Designing a minibinder for a DUF4878 domain-containing protein

The target is a DUF4878 domain-containing protein from Thermoactinomycetaceae.

Target sequence: MSMRTKHLATMALLISLILPTACSTEDTSTAEQTAVRFYKEVWVNGNDKAAKSMLAEPKKTQELHKPMQQVKNEATQNPAIWVVKSPTDHQMGTRTILIYRPSDKRDYKVRLYKTQGTWKVISFQQNFDPKEGGYASFEAYQRLSSEYPDLKWKKIDNP

Starting binder sequence: SISEYEFIYRDRVERGIKLSADNLEFARSVLAELRAEVEAGGHTDEEVASLARAEAYYEKLKQQ

In silico complex, binder last:
Amino acid sequence: MSMRTKHLATMALLISLILPTACSTEDTSTAEQTAVRFYKEVWVNGNDKAAKSMLAEPKKTQELHKPMQQVKNEATQNPAIWVVKSPTDHQMGTRTILIYRPSDKRDYKVRLYKTQGTWKVISFQQNFDPKEGGYASFEAYQRLSSEYPDLKWKKIDNP
Amino acid sequence: SISEYEFIYRDRVERGIKLSADNLEFARSVLAELRAEVEAGGHTDEEVASLARAEAYYEKLKQQ
Repeated sequence: MSMRTKHLATMALLISLILPTACSTEDTSTAEQTAVRFYKEVWVNGNDKAAKSMLAEPKKTQELHKPMQQVKNEATQNPAIWVVKSPTDHQMGTRTILIYRPSDKRDYKVRLYKTQGTWKVISFQQNFDPKEGGYASFEAYQRLSSEYPDLKWKKIDNP
Repeated sequence: SISEYEFIYRDRVERGIKLSADNLEFARSVLAELRAEVEAGGHTDEEVASLARAEAYYEKLKQQ
């Protein structure tokens, strides 16, 4: 086997590895899209039926009451959001999606699990709300932007 | 958080998912970290029970 044949085999292996990585990137993108839809149904629209259909465990529907009461009590439009996969999320088959709303500095977390080809929401919370008096989680934008200054948030003007 | 892992591992058992050695080791490492946190204290009895069930599901995943 010549040295050129070894280089061709090495290049073929690298190409094969790149293809799985590209599929993983697309998979993360569909998780982000699912999380943004869930965010919109819960914290913008207050659409109980749509939000319930996205939950992995229907028993978690009781956790929807507080955010939906908050949405109904606010004259909320659909402001821009910034979205990123959590920099500490390394679990296979799950994605933790972080959402920041700059207009009122609120932070949200949506955890997803892919089952039967579909992303479902296994947990969700508001990480930070200045009106509620601070942080419910370290994973809020203000803390993450300090610890991970190079983190690339995607901006969505009309989620 | 602990109940999320119970759900995930149960779902994988119920679907008959075969995990690679690397994914099994990752699942083991997550449970080991959670067990250490529970042993340090501050968890409810329900959370402790949930972790025990997740650990049992993990043992089934090893056999699949």

All structures and effects on binding described here are computed rather than measured.

Round 1. As a result of R12Q, N23D and A56E, the binder is predicted to gain affinity. In helix 1, Arg12 donates a hydrogen bond to the backbone of target Met92, whereas the shorter Gln12 only grazes that region. In helix 2, Asp23 rests against Met92, which Asn23 hardly reaches; position 56, in helix 3, stays off the interface. Binder Leu19 also settles against Met92, and binder Tyr9 gains packing and a hydrogen bond with target Gln91. A closer fit around this target loop may outweigh the lost bond, though no single change can be credited. This design becomes the parent sequence.

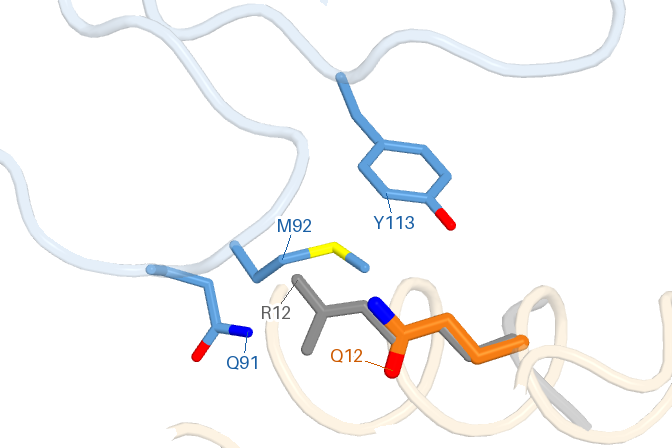
R12Q near target Gln91, Met92 and Tyr113, with the old binder laid onto the new pose, the old side chain gray, the new one orange and target residues blue. These views use one predicted model apiece and draw its polar contacts as dashes; only those that persist from model to model count as bonds in the text.

Round 2. Binding after E6D and R15Y is predicted to be weaker. Both positions lie in helix 1, where Glu6 has no lasting target contact and Arg15 only brushes target Thr115 and Gln116. The variant cannot be placed reliably on the target, and these sparse contacts do not explain why. The parent sequence is kept.

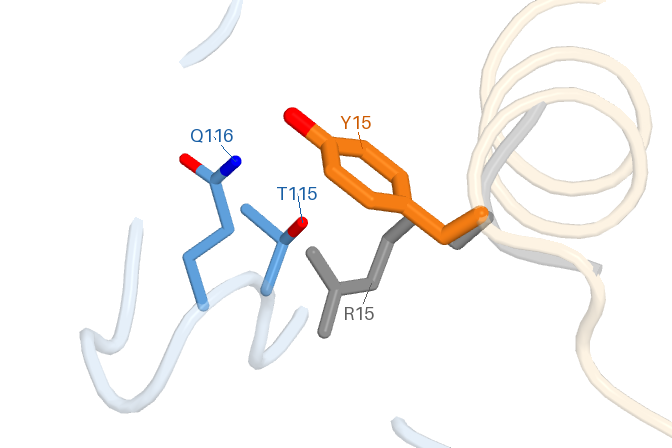
R15Y overlaid on the earlier pose, beside target Thr115 and Gln116.

Round 3. In the presence of R15Y and V48I, predicted binding appears essentially unaffected. Tyr15 lies against target Gln116 and forms a hydrogen bond with it, a closer engagement than Arg15 makes. Position 48, in helix 3, is away from the target with either side chain. The added contacts bring no clear benefit, and neither change is retained.

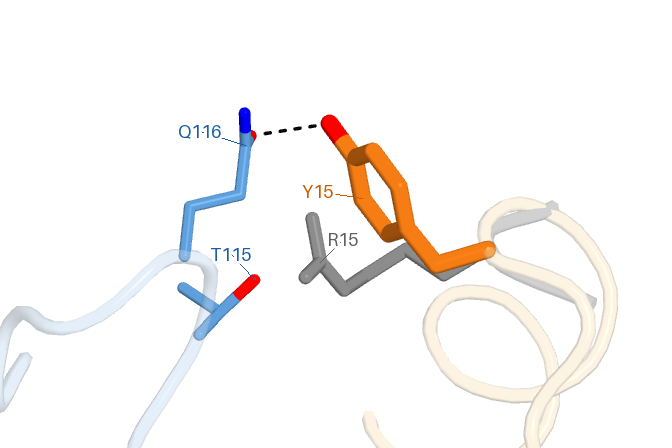
R15Y beside target Thr115 and Gln116.

Round 4. In the model, the combination of S1M, R15Y and D22E appears to compromise binding severely. Binder Ser1 skims target Lys60, Arg15 touches the target only lightly, and Asp22 in helix 2 has no steady partner. No dependable pose emerges. Since Tyr15 is tolerated in round 3, its effect may depend on the changes that accompany it. The parent sequence stands.

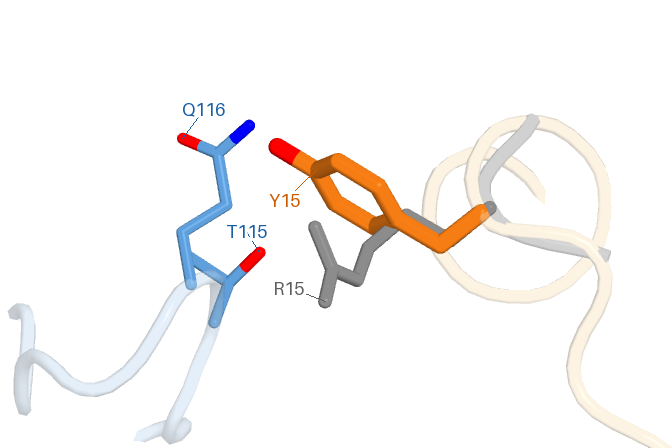
R15Y superimposed on the earlier pose, near target Thr115 and Gln116.

Round 5. If E4R and Y5H are made, the parent sequence is predicted to be by far the better binder. Glu4, in helix 1, forms a salt bridge with target Arg111 and both packs and hydrogen-bonds with target Ser123; binder Tyr5 is only loosely near target Gln91 and Arg111. The variant has no reliable pose. Putting a positive charge opposite Arg111 is a likely cause, although His5 may contribute. Both changes are discarded.

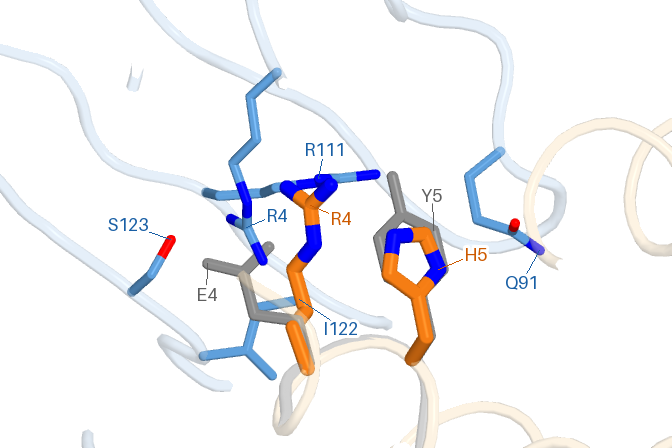
E4R and Y5H overlaid on the earlier pose, with target Gln91, Arg111, Ile122 and Ser123.

Round 6. With Y9M and H43S, a gain in affinity is predicted. Tyr9 in helix 1 engages target Gln91, whereas the flexible, nonpolar Met9 lies against target Met92. Position 43 is in a loop away from the interface. Binder Leu19 leaves Met92, but Ile8 now packs against it and Asp23 hydrogen-bonds to its backbone, while Arg15 settles onto target Thr115. Removing the ring may let the helices enclose Met92 better, though the two changes are not tested separately. Both enter the parent sequence.

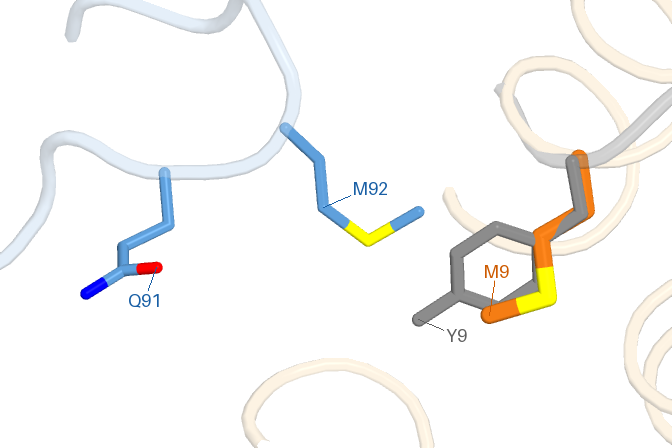
Y9M with target Gln91 and Met92.

Round 7. Binding after S1M and D22E is expected to be about the same. Neither the binder's first residue nor position 22 holds a steady target contact before or after, and Glu22 preserves the charge of Asp22. The parent sequence is unchanged.

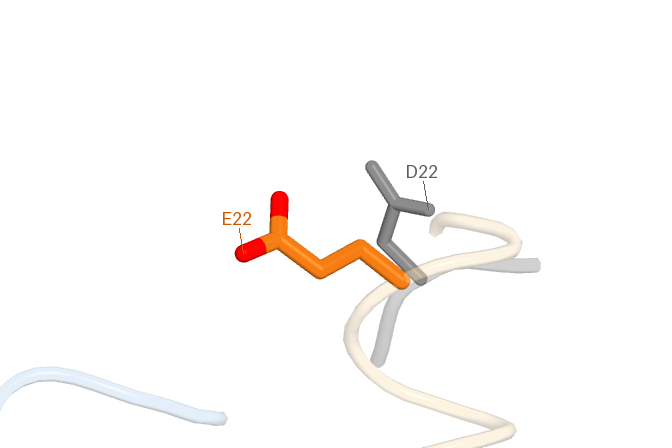
D22E, with no target residue close enough to be drawn.

Round 8. In the presence of F7I and L19G, modelled binding appears greatly diminished. Phe7, in helix 1, packs among target Ala56, Glu57, Tyr113 and Ile122, while Leu19, in the following loop, just reaches target Met92. The variant finds no trustworthy pose. Isoleucine probably cannot cover the surface that the aromatic ring spans, and glycine may loosen the turn between the helices. Neither change is kept.

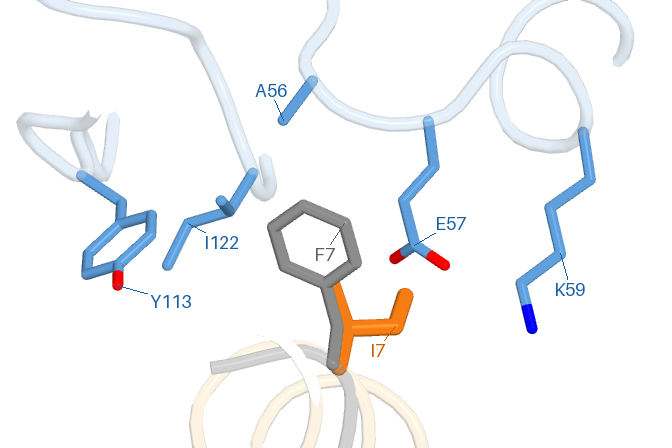
F7I laid onto the earlier pose, among target Ala56, Glu57, Tyr113 and Ile122.

Round 9. According to the calculations, the set R15Y, L34K and V48I appears to weaken binding sharply. In this parent sequence, Arg15 both rests on target Thr115 and hydrogen-bonds to it, while Leu34 in helix 2 and Val48 in helix 3 are clear of the target. The variant's placement is uncertain. Tyrosine may now be displacing a more useful arginine than in round 3, but Lys34 is also new. The set is dropped.

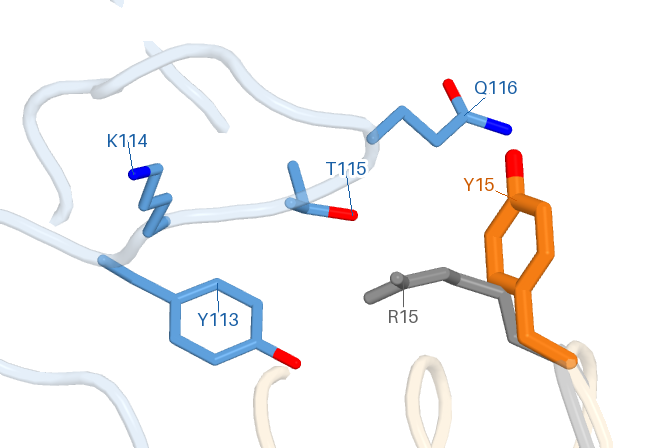
R15Y overlaid on the earlier pose, near target Tyr113, Thr115 and Gln116.

Round 10. If S1M, R15Y and D22E are introduced, the parent sequence is expected to bind far better than the variant. Again no reliable pose is found. S1M and D22E together are neutral on the same parent in round 7, so the comparison points to R15Y. A rigid ring probably cannot reproduce the way the long, flexible Arg15 meets target Thr115. The parent sequence is retained.

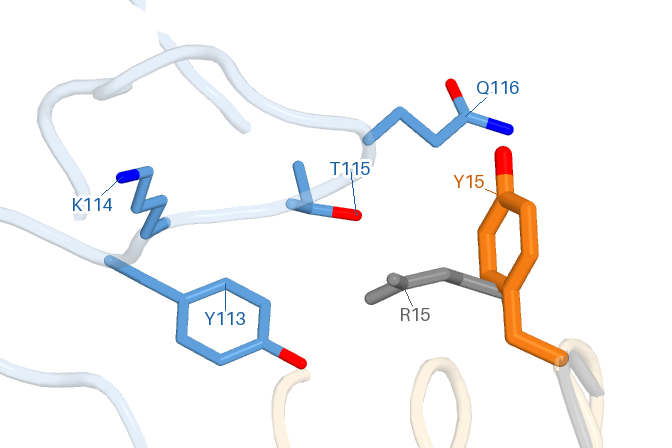
R15Y placed on the earlier pose, alongside target Tyr113, Lys114, Thr115 and Gln116.

Round 11. As a result of S3G, Y5F and D23K, much of the predicted affinity is lost. Gly3 gives up the faint contact of Ser3 with target Glu57 and Lys60, and Phe5 lacks the hydroxyl with which Tyr5 hydrogen-bonds to target Arg111. Lys23 cannot accept a backbone hydrogen bond from target Met92 as aspartate can, and scarcely reaches it. The binder shifts: Leu19 returns to Met92, but Ile8 leaves it and Arg15 stops packing on target Thr115. The lost polar contacts plausibly help set the binder's position. None of these changes is adopted.

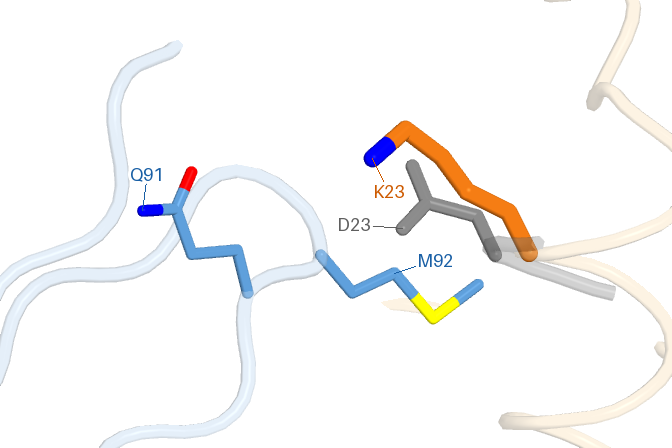
D23K beside target Gln91 and Met92.

Round 12. Binding after Q12V and R15S is computed to be much weaker. Gln12 sits at the edge of target Met92 and Tyr113, and Arg15 holds target Thr115. The variant has no well-defined pose. Serine is probably too short to replace arginine, and valine is both nonpolar and less favorable in a helix than glutamine. The parent sequence stays.

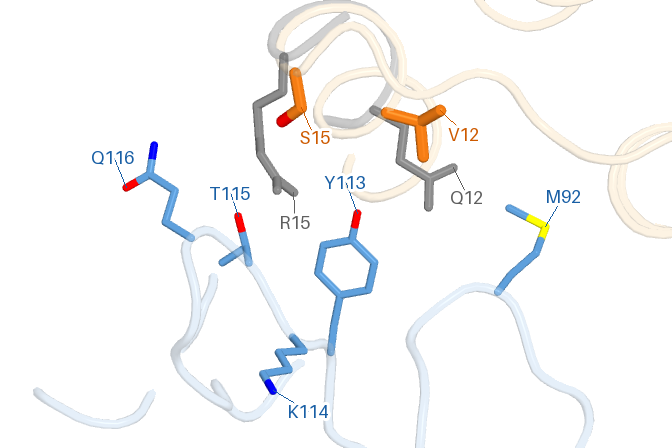
Q12V and R15S near target Met92, Tyr113, Thr115 and Gln116.

Round 13. In the presence of M9L and V48I, predicted binding appears diminished. Leu9 loses the contact that Met9 makes with target Met92, and position 48 remains remote. Binder Leu19 regains Met92, but Ile8 packing and the Asp23 hydrogen bond there disappear, as does the bond from binder Tyr5 to target Arg111. Branched leucine may suit this arrangement less well than unbranched methionine, although Ile48 cannot be excluded. Both are set aside.

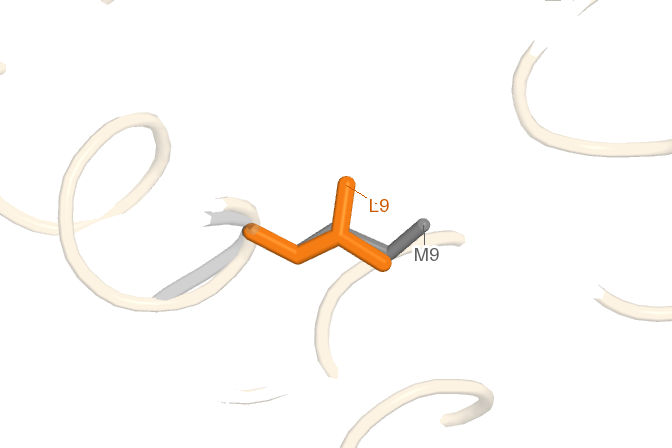
M9L with the old binder laid onto the new pose and no target residue near enough to be drawn.

Round 14. In the simulation, the combination of I8M, D11T and R15E appears to damage binding heavily. All three positions lie along one face of helix 1. Ile8 packs against target Met92 and Tyr113, Asp11 lies on Tyr113 and hydrogen-bonds to it and to target Thr115, and Arg15 also binds Thr115. No credible pose remains. Threonine lacks the carboxylate of Asp11 and glutamate reverses the charge of Arg15, so several contacts probably fail together. The parent sequence is kept.

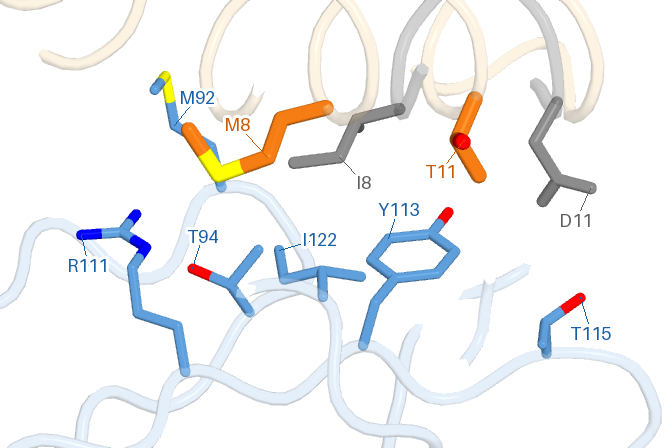
I8M and D11T with target Met92, Arg111, Tyr113 and Thr115.

Round 15. If F26Y and A27M go ahead, the variant is predicted to bind less well than the parent sequence. In helix 2, Phe26 covers target Gln91 and Met92, whereas Tyr26 lies against target His90. Met27 touches Met92, as Ala27 does. The pose shifts, taking binder Ile8 and Met9 off Met92 and ending the packing of Arg15 on target Thr115. The extra bulk may push helix 1 out of place. Neither change is retained.

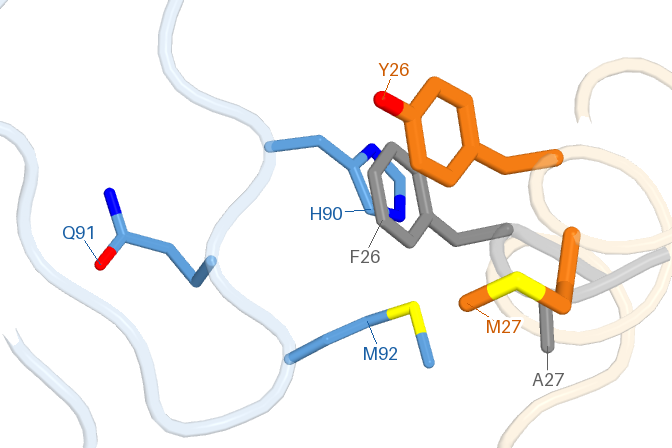
F26Y and A27M beside target His90, Gln91 and Met92.

Round 16. As a result of E6D, D22E and T44S, affinity is expected to rise. These conservative changes, in helix 1, helix 2 and a loop, make no steady target contact before or after. Binder Tyr5 newly packs against target Met92, perhaps through a small adjustment of the fold, but the contacts do not show how the changes act. All three pass into the parent sequence.

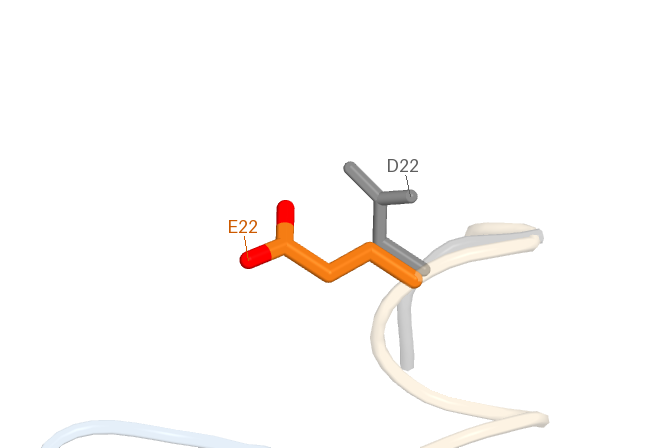
D22E, with no target residue within drawing range.

Round 17. Binding after Y5F, R10W and R15F is predicted to be far weaker. In helix 1, Tyr5 packs on target Met92 and hydrogen-bonds to target Arg111, Arg10 grazes target Glu57, and Arg15 engages target Thr115. The variant cannot be positioned with confidence. Phenylalanine side chains can supply neither hydrogen bond, and added aromatic surface apparently does not compensate. The changes are dropped.

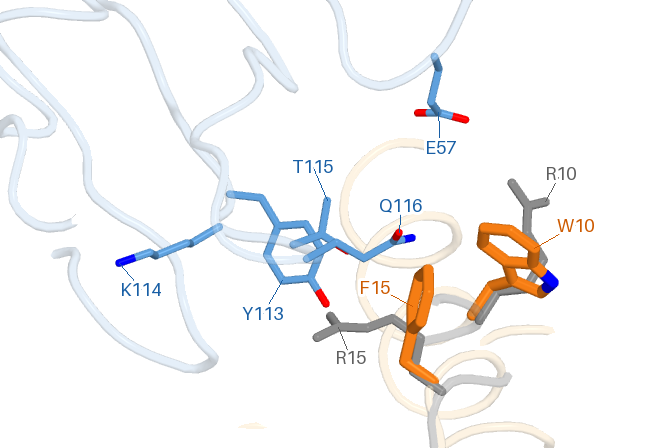
R10W and R15F overlaid on the earlier pose, with target Glu57, Thr115 and Gln116.

Round 18. In the presence of M9F, Q12F and L34K, computed binding appears much reduced. Phe9 keeps the contact of Met9 with target Met92. Phe12 packs on Met92 and target Tyr113 but forfeits the hydrogen bond that Gln12 now makes to the Met92 backbone. Position 34 stays off the target. Binder Glu4 gains packing on target Ile122, yet Ile8 loses Met92 and Arg15 lets go of target Thr115. The rings may crowd out better-fitting neighbors. The parent sequence stands.

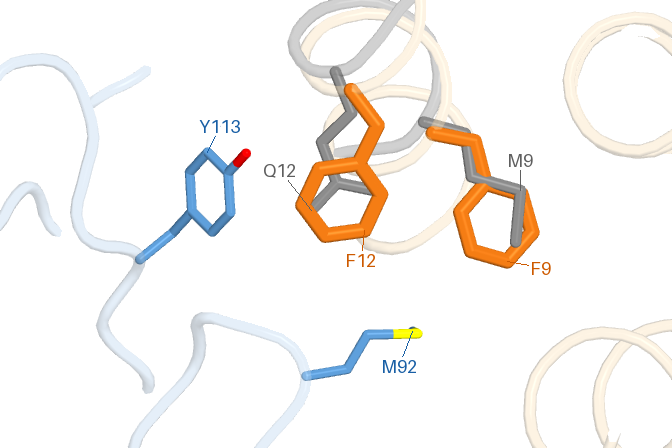
M9F and Q12F with target Met92 and Tyr113.

Round 19. By calculation, the pair L31V and L34K appears to boost binding. Both positions are in helix 2 and neither contacts the target. Binder Phe7 even loses its packing on target Ile122, and Met9 its packing on target Met92, so the contacts do not explain the gain. The result does suggest that Lys34 is not the main liability in rounds 9 and 18. Both changes are carried forward.

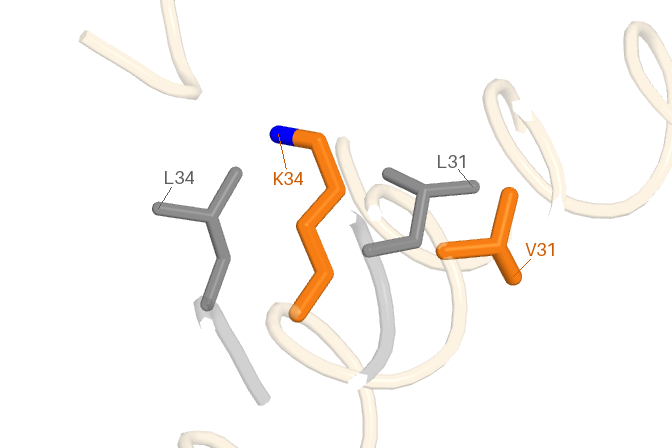
L31V and L34K, with no target residue close enough to be shown.

The design from round 19 is the best overall. It is predicted to bind far better than the starting design, with a confidently modelled interface, and carries E6D, Y9M, R12Q, D22E, N23D, L31V, L34K, H43S, T44S and A56E.

Final binder sequence: SISEYDFIMRDQVERGIKLSAEDLEFARSVVAEKRAEVEAGGSSDEEVASLARAEEYYEKLKQQ

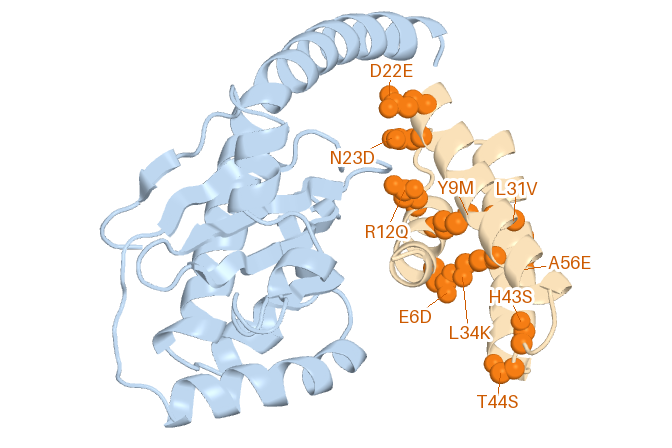
The final complex, with the target pale blue, the binder pale orange and side chains that differ from the start as orange spheres.

The predictions favor a binder whose first helix lies across the target's strands around Tyr113 and whose first two helices together enclose target Met92. Along helix 1, they favor an acidic Glu4 for target Arg111 and Ser123, and Tyr5 with its hydroxyl for Arg111 and its ring for Met92. Aromatic Phe7 covers target Ala56, Glu57 and Tyr113, aliphatic Ile8 bridges Met92 and Tyr113, and the carboxylate of Asp11 bonds to Tyr113 and Thr115. Position 15 is best left as a long, flexible arginine, which ends up against target Gln116.

Around Met92, the predictions favor polar Gln12 and Asp23 for its backbone, and Phe26 with a small Ala27 for packing. Methionine is the preferred residue at binder position 9, although its direct contact does not persist.

The models argue against positive charge at binder positions 4 and 23, removing the hydroxyl at 5 or the ring at 7, replacing Asp11 or Arg15, and adding bulk around target Met92. Most of this evidence comes from grouped changes, so it supports the overall pattern more firmly than any single substitution.